Side-chain choices in a nanobody against a MarR family regulator

The surface covered by the nanobody was mostly helical and belonged to a MarR family DNA-binding transcriptional regulator from Comamonadaceae. One stretch presented a tryptophan and a histidine just before a loop, while another offered aliphatic side chains, glutamines and a glutamate.

Target sequence: MRHATDDEALHLGLALARAHARQQQRLEEHLGLWHGLALSDFLLLRVLAQSPEGRLATLPLAHALSVSPSALVRQLLPLEKTGLLIREAGTVRLRPVGRQLHGEAAQTVGAACAGAWRGVSMTEDIASALRSQLDAVACNAAGPAPRAWQS

Starting nanobody: EVQLVESGGGVVQPGRSLRLSCAASGFILGVSTMHWVRQAPGKGLEWIGYINFKGKVNYNPSLKSLVTISRDDSTNTLYLQMNSLRAEDTAIYYCAKHNPANKSPIPILPFLYWGKGTLVTVSS

The two are predicted to dock like this:
Amino acid sequence: MRHATDDEALHLGLALARAHARQQQRLEEHLGLWHGLALSDFLLLRVLAQSPEGRLATLPLAHALSVSPSALVRQLLPLEKTGLLIREAGTVRLRPVGRQLHGEAAQTVGAACAGAWRGVSMTEDIASALRSQLDAVACNAAGPAPRAWQS
Amino acid sequence: EVQLVESGGGVVQPGRSLRLSCAASGFILGVSTMHWVRQAPGKGLEWIGYINFKGKVNYNPSLKSLVTISRDDSTNTLYLQMNSLRAEDTAIYYCAKHNPANKSPIPILPFLYWGKGTLVTVSS
């Protein structure tokens, strides 16, 4: 019947949720300890750092972070006050302080991620297949593009 | 290039205070987690404390009451204030930029960048 496939999806979904929750907690702890940085802010800085010239329009940035435009603005305000980025007429640009903080924090995140796989047998083929499947799951779970969230 | 230059060491009498400086170039010091570490003659490295981007400071519990770490972002300079100095505080004092790839908790660190040190001698 079709329920065996549903059971597999359930078990994988819950396993993914648990792994994500544990990894997210670990990343928050390491980022907080060494950089005074929340994971959500690290991810925002990372999207900008991976954008050309460290710059991205506000709506694409909100979309990349899966947050409403109003939630993005609330997140940006304290980051601008600490000098990590600057808001310019519908765009957000990473400043040198923010680029350096992202670069150092990314190494901390990379080490923590590598530690999560310690003792897990992972060939290049398995890693590539797993990444491809996780990308597909994320794509299927994506909601419609944000409309004006709040006015 | 990242460079760290410590200064302010010298000979001081017991019970006095001393402030060490660490001038940084090649990076924005206020963004990095920065450490102070010391090495007494014939001893291993002893971690003193760190300061992170948000200005949070953590100290070695055995030194907590004797030291204060601060920084001045406008001059890209890190400071170590030491009070009530004792003979056992005689050491070479180093500042170090944190190694982000460190897999162990605090701080048996292979520091990524550190200076030449400044000698503090506490003697009558």

All interfaces were generated by a model, and all effects on binding were predicted from them, not measured. Numbering ran sequentially along each chain, without an antibody scheme.

At the start, the binder's CDR1 lay against target Val97, Gln100 and Leu101, its CDR2 covered target Leu33 through Gly36, and its CDR3 reached target Glu104 and Gln107. All three loops touched target Trp34. Each candidate was built on the running best, initially this design.

For K97D with P100L, the call was that predicted binding went sharply down. In CDR3, Lys97 had formed a salt bridge with target Glu104, and Pro100 had rested on target Gln107. The candidate could not be placed reliably. Aspartate would bring a negative charge toward the glutamate, a plausible cause, although the leucine may have contributed.

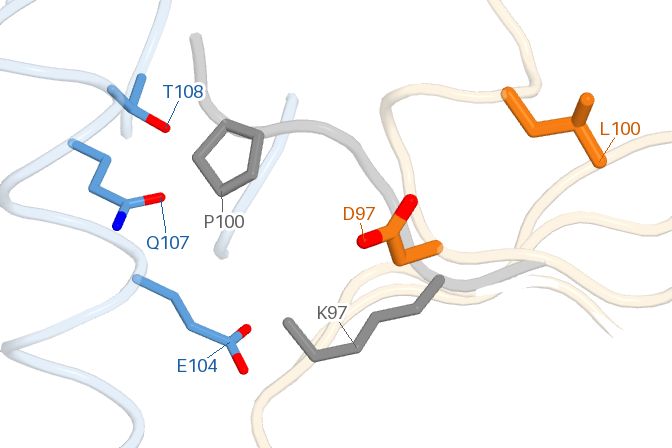
K97D and P100L are overlaid on the earlier pose near target Glu104, Gln107 and Thr108, with old side chains gray, new ones orange and target residues blue. In every panel, a dashed line is a polar contact in that particular model; the discussion ignores those that don't recur across predictions.

In terms of predicted binding, T33V with I108V left the binder on par with the running best. Valine preserved the packing of CDR1 Thr33 against target Trp34 but lacked the hydroxyl that had hydrogen-bonded to its backbone. Binder position 108 made no lasting contact either way. The bond seemed dispensable in this setting, and neither substitution was kept.

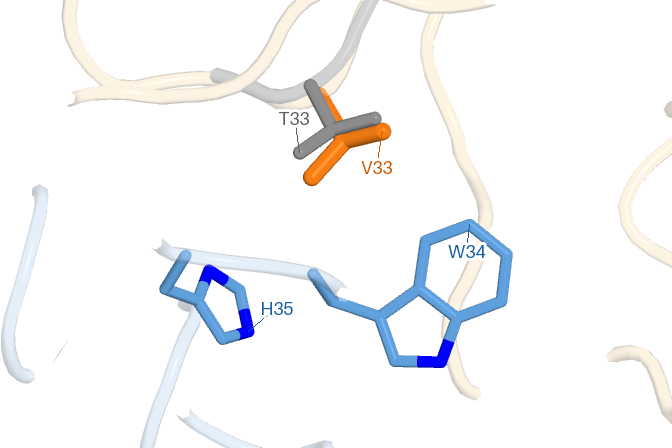
T33V is shown beside target Trp34 and His35.

The candidate carrying I28T, N58W and P100A was predicted to bind more strongly than the running best, and replaced it. In CDR1, Thr28 still touched target Val97 and kept its backbone hydrogen bond to target Gln100, though it lost the packing there. Binder Trp58 found no steady partner, and Ala100 met target Gln107 as proline had. Binder Val31 and Thr33 also lost some packing, so the contacts did not explain the gain.

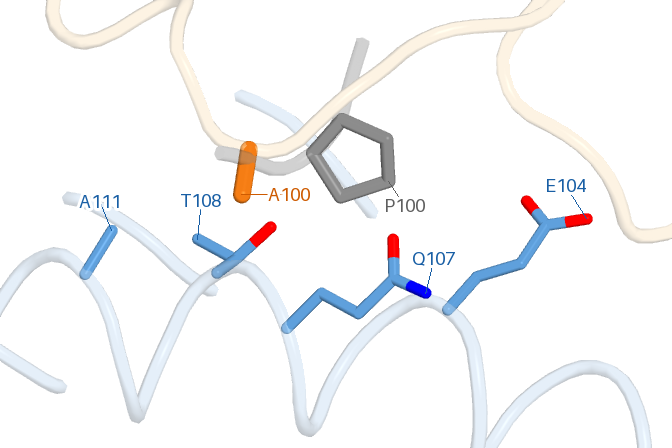
P100A is shown with target Glu104, Gln107, Thr108 and Ala111.

The call for T33M with H98Y was a steep fall in predicted binding. Binder Thr33 and His98 had both engaged target Trp34, by a hydrogen bond and by packing respectively. No dependable arrangement emerged afterward, perhaps because two larger side chains crowded the tryptophan.

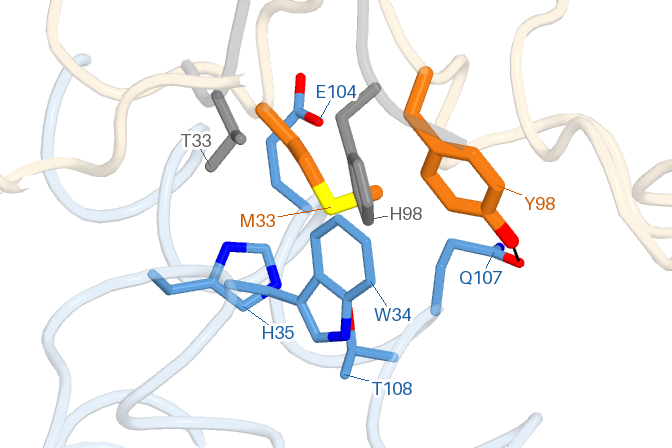
T33M and H98Y are shown near target Trp34, His35 and Glu104.

Together, F27Y, A100I and N102W made the binder far inferior to the running best in modelled binding. Binder Phe27 and Asn102 had only grazed target Gln100 and Trp34, respectively, while Ala100 had lain against target Gln107. Branched isoleucine or bulky tryptophan may have fitted poorly, but the complex was too uncertain to tell.

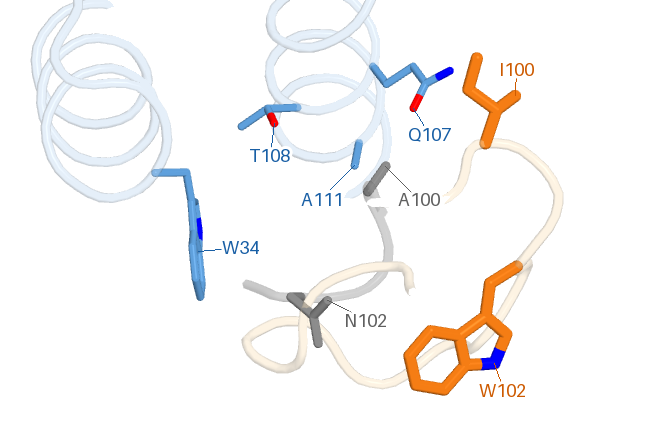
A100I and N102W are overlaid on the earlier pose near target Trp34, Gln107 and Ala111.

With Y50F, F53N and K54R, the candidate was expected to bind much less strongly than the running best. In CDR2, Tyr50 and Lys54 had hydrogen-bonded to the backbone of target Leu33 and Gly36, and Phe53 had nestled against target Thr82, Leu84 and Leu101. Removing both a hydroxyl and a hydrophobic ring could have loosened this loop's hold, though no trustworthy structure was available to show it.

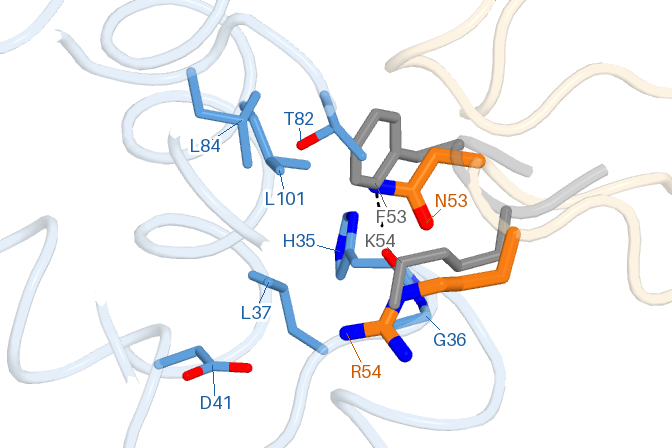
F53N and K54R are shown among target His35, Gly36, Leu84 and Leu101.

For F53W, K103L and S104D, predicted binding came out flat. Binder Trp53 retained the phenylalanine's contacts and added packing on target His35 and a hydrogen bond to its backbone. In CDR3, Leu103 removed a positive charge near target Arg118 and touched target His30, Thr108, Ala111 and Ala112, while Asp104 stayed peripheral. The added contacts brought no evident benefit, and the running best stood.

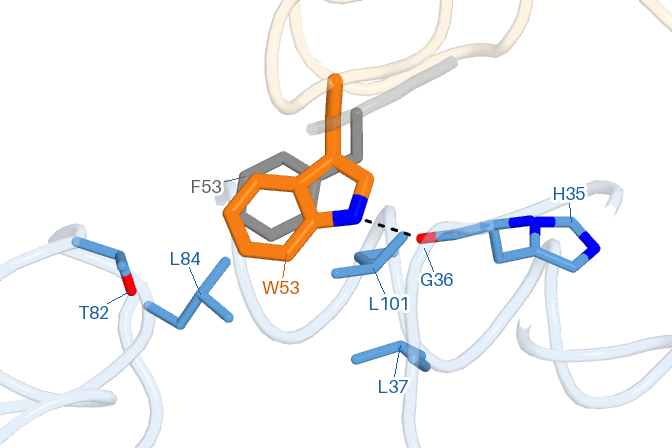
F53W is shown with target His35, Thr82, Leu84 and Leu101.

In computed binding, S32G, P105L and P107A left the binder far inferior to the running best. Binder Ser32 had hydrogen-bonded to target Gln100 and Glu104. In CDR3, Pro107 had leaned on target Trp34, and Pro105 had brushed it. The candidate had no convincing placement, possibly because it lost the serine hydroxyl while both loops became more flexible.

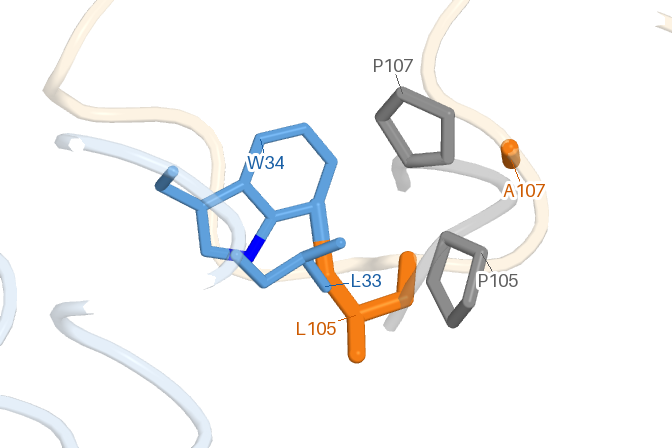
P105L and P107A are shown beside target Leu33 and Trp34.

The F53R and A100Y candidate was predicted to bind much more strongly, and became the running best. Where alanine had met only target Gln107, binder Tyr100 also spread across target Trp34, His35, Glu104 and Thr108, hydrogen-bonding to the glutamate. Binder Arg53 gave up target Thr82 and Leu84, kept Leu101, and hydrogen-bonded to the backbone of His35 and Gly36. Both new side chains combined packing surface with polar groups, which probably suited this mixed surface, but their contributions were not separated.

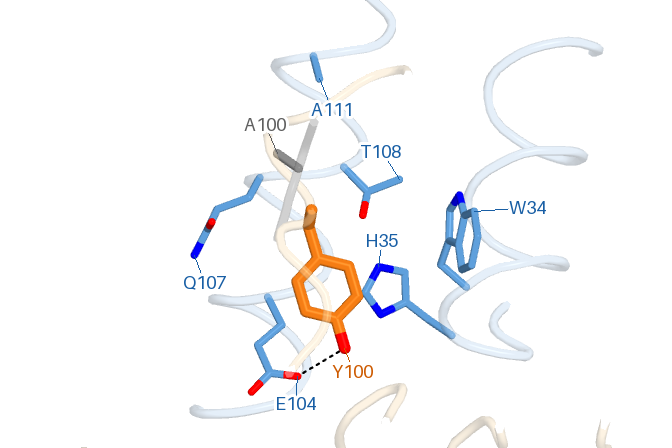
A100Y is shown among target Trp34, His35, Glu104, Gln107 and Thr108.

The call for T33V with R53F was that predicted binding dropped steeply. Binder Val33 and Phe53 still touched the target, but their predecessors' hydrogen bonds to the backbone of target Trp34, His35 and Gly36 were gone. Since T33V had been tolerated earlier, suspicion fell on the loss of arginine, although the surrounding design had changed.

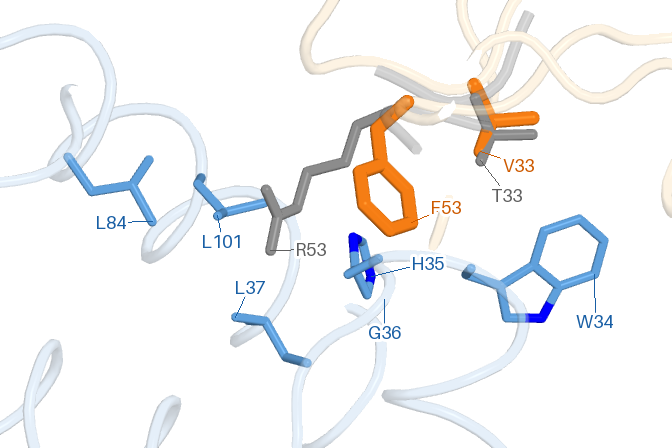
T33V and R53F are shown with target Trp34, His35, Gly36 and Leu101.

As to binding the target, V31I, Y100F and A101P were predicted to make the binder far inferior to the running best. Binder Ile31 kept valine's partners, and position 101 remained marginal. Binder Phe100 held on to target Trp34 and His35 but lost Glu104, Gln107 and Thr108. The missing hydroxyl was a likely cause, though the adjacent proline might also have reshaped CDR3.

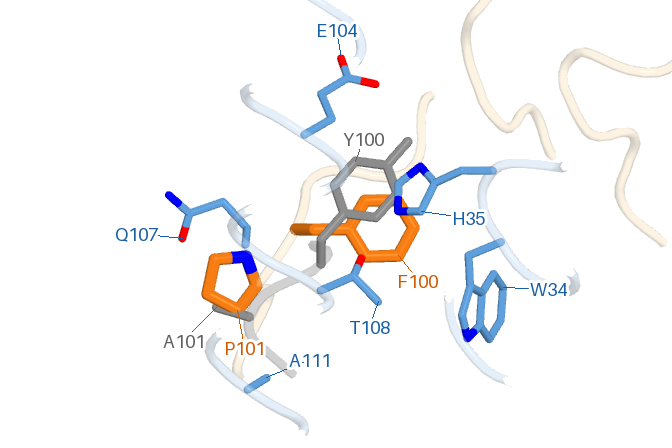
Y100F and A101P are shown near target Trp34, Glu104 and Gln107.

With V31W, S32M and A101G, the candidate bound much less strongly than the running best in the prediction. Binder Val31 had fitted against target Val97, Gln100 and Leu101, Ser32 had bonded to target Gln100 and Glu104, and Ala101 had hardly reached the target. No reliable complex resulted. The larger CDR1 residues may have lacked room, and methionine could not reproduce serine's hydrogen bonds.

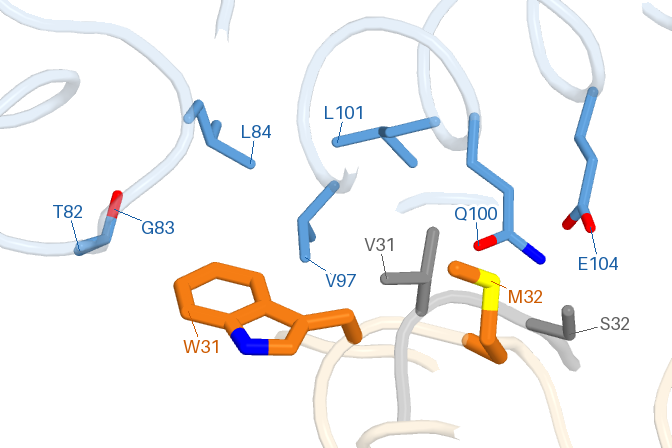
V31W and S32M are shown against target Val97, Gln100, Leu101 and Glu104.

For T28I, K54P and W58N, predicted binding was up, and all three were carried forward. Binder positions 28 and 58 returned to their starting residues, with Ile28 regaining its packing on target Gln100 and Asn58 making no steady contact. Binder Pro54 touched target His35 as well as Gly36. Next to it, Arg53 exchanged its bond to target Gly36 for a backbone-to-backbone bond with target Trp34. Proline may have steadied CDR2, but its effect was not isolated.

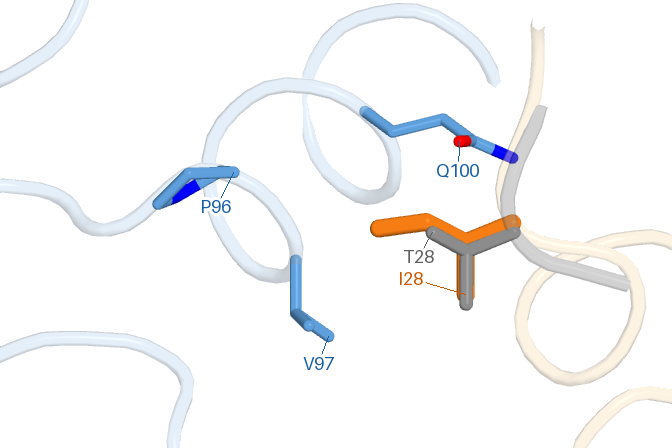
T28I is shown beside target Pro96, Val97 and Gln100.

In expected binding, T33I with Y100P made the binder far inferior to the running best. Binder Ile33 lost the hydrogen bond to target Trp34. Binder Pro100 gained a backbone bond to target Thr108, but no longer reached target Trp34 and His35 or hydrogen-bonded to Glu104. Its small ring apparently could not span the site as tyrosine had.

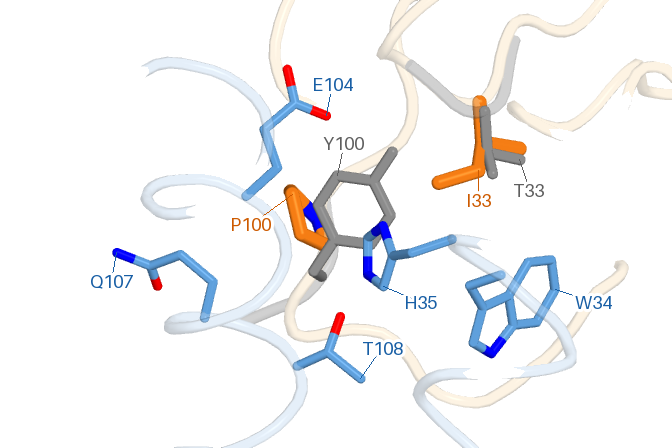
T33I and Y100P are shown with target Trp34, His35, Glu104 and Thr108.

The candidate with I28F, N52D and Y100F was computed to bind less strongly than the running best. Binder Phe28 added contact with target Pro96, but Asp52 lost asparagine's hydrogen bond to the backbone of target Leu33, and Phe100 lost the bond to target Glu104. Binder Thr33 and Arg53 also lost their bonds to target Trp34. Extra packing seemingly did not make up for the missing hydrogen-bond donors.

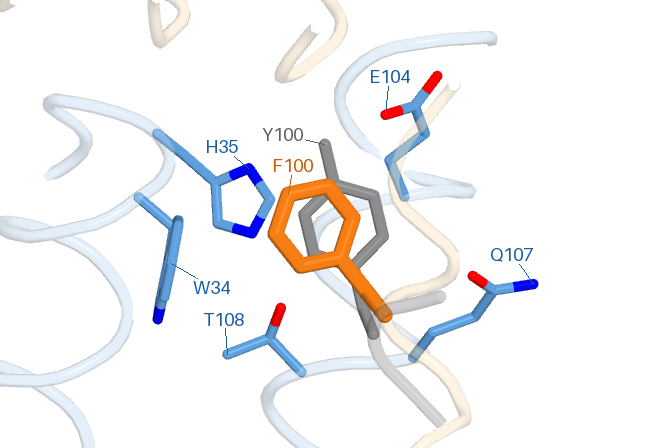
Y100F is shown among target Trp34, His35, Glu104 and Gln107.

The call for T33V with N99M was that predicted binding went down. Binder Val33 again touched target Trp34 without hydrogen-bonding, while position 99 in CDR3 had no stable contact before or after. The lost bond was the visible change, but an indirect effect of methionine on the loop remained possible.

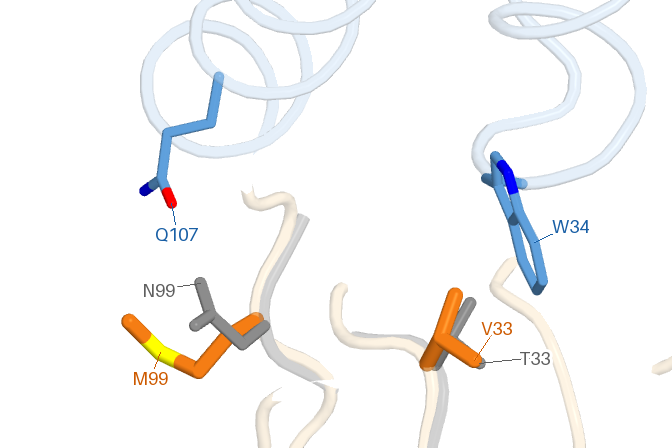
T33V and N99M are shown with target Trp34 and Gln107.

The best design overall was the candidate made by T28I, K54P and W58N. It differed from the start only by F53R, K54P and P100Y, had a confidently modelled interface, and was predicted to bind far more strongly.

Final nanobody: EVQLVESGGGVVQPGRSLRLSCAASGFILGVSTMHWVRQAPGKGLEWIGYINRPGKVNYNPSLKSLVTISRDDSTNTLYLQMNSLRAEDTAIYYCAKHNYANKSPIPILPFLYWGKGTLVTVSS

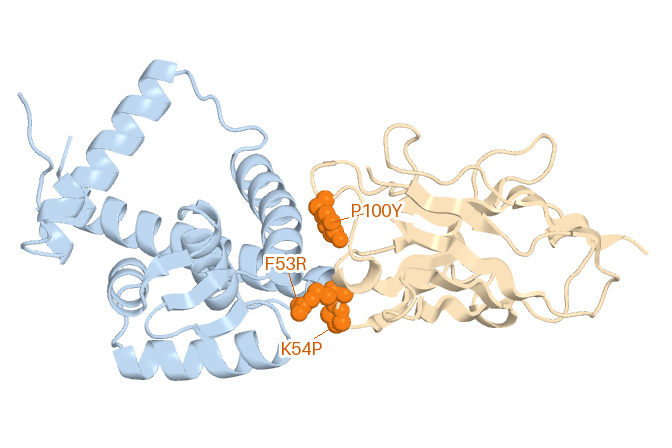
The whole final complex is shown with the target pale blue, the binder pale orange and side chains that differ from the start as orange spheres.

The predictions favored a binder that combined packing around target Trp34 and His35 with hydrogen bonds to the nearby backbone and to target Glu104. At binder position 100 this meant tyrosine, with a ring to span the site and a hydroxyl for the glutamate. In CDR2 it meant donors, Asn52 and Arg53, followed by a compact Pro54. The favored binder also kept positive Lys97 opposite target Glu104, aromatic Tyr50 and His98 against the tryptophan, aliphatic Ile28 and Val31 on the helix, and small hydroxyl-bearing Ser32 and Thr33.

The changes to avoid, each inferred from combined substitutions, were added bulk at binder positions 31 to 33, a negative charge at 97, and loss of the polar groups at 52, 53 and 100. A longer list of contacts was not in itself enough to improve predicted binding.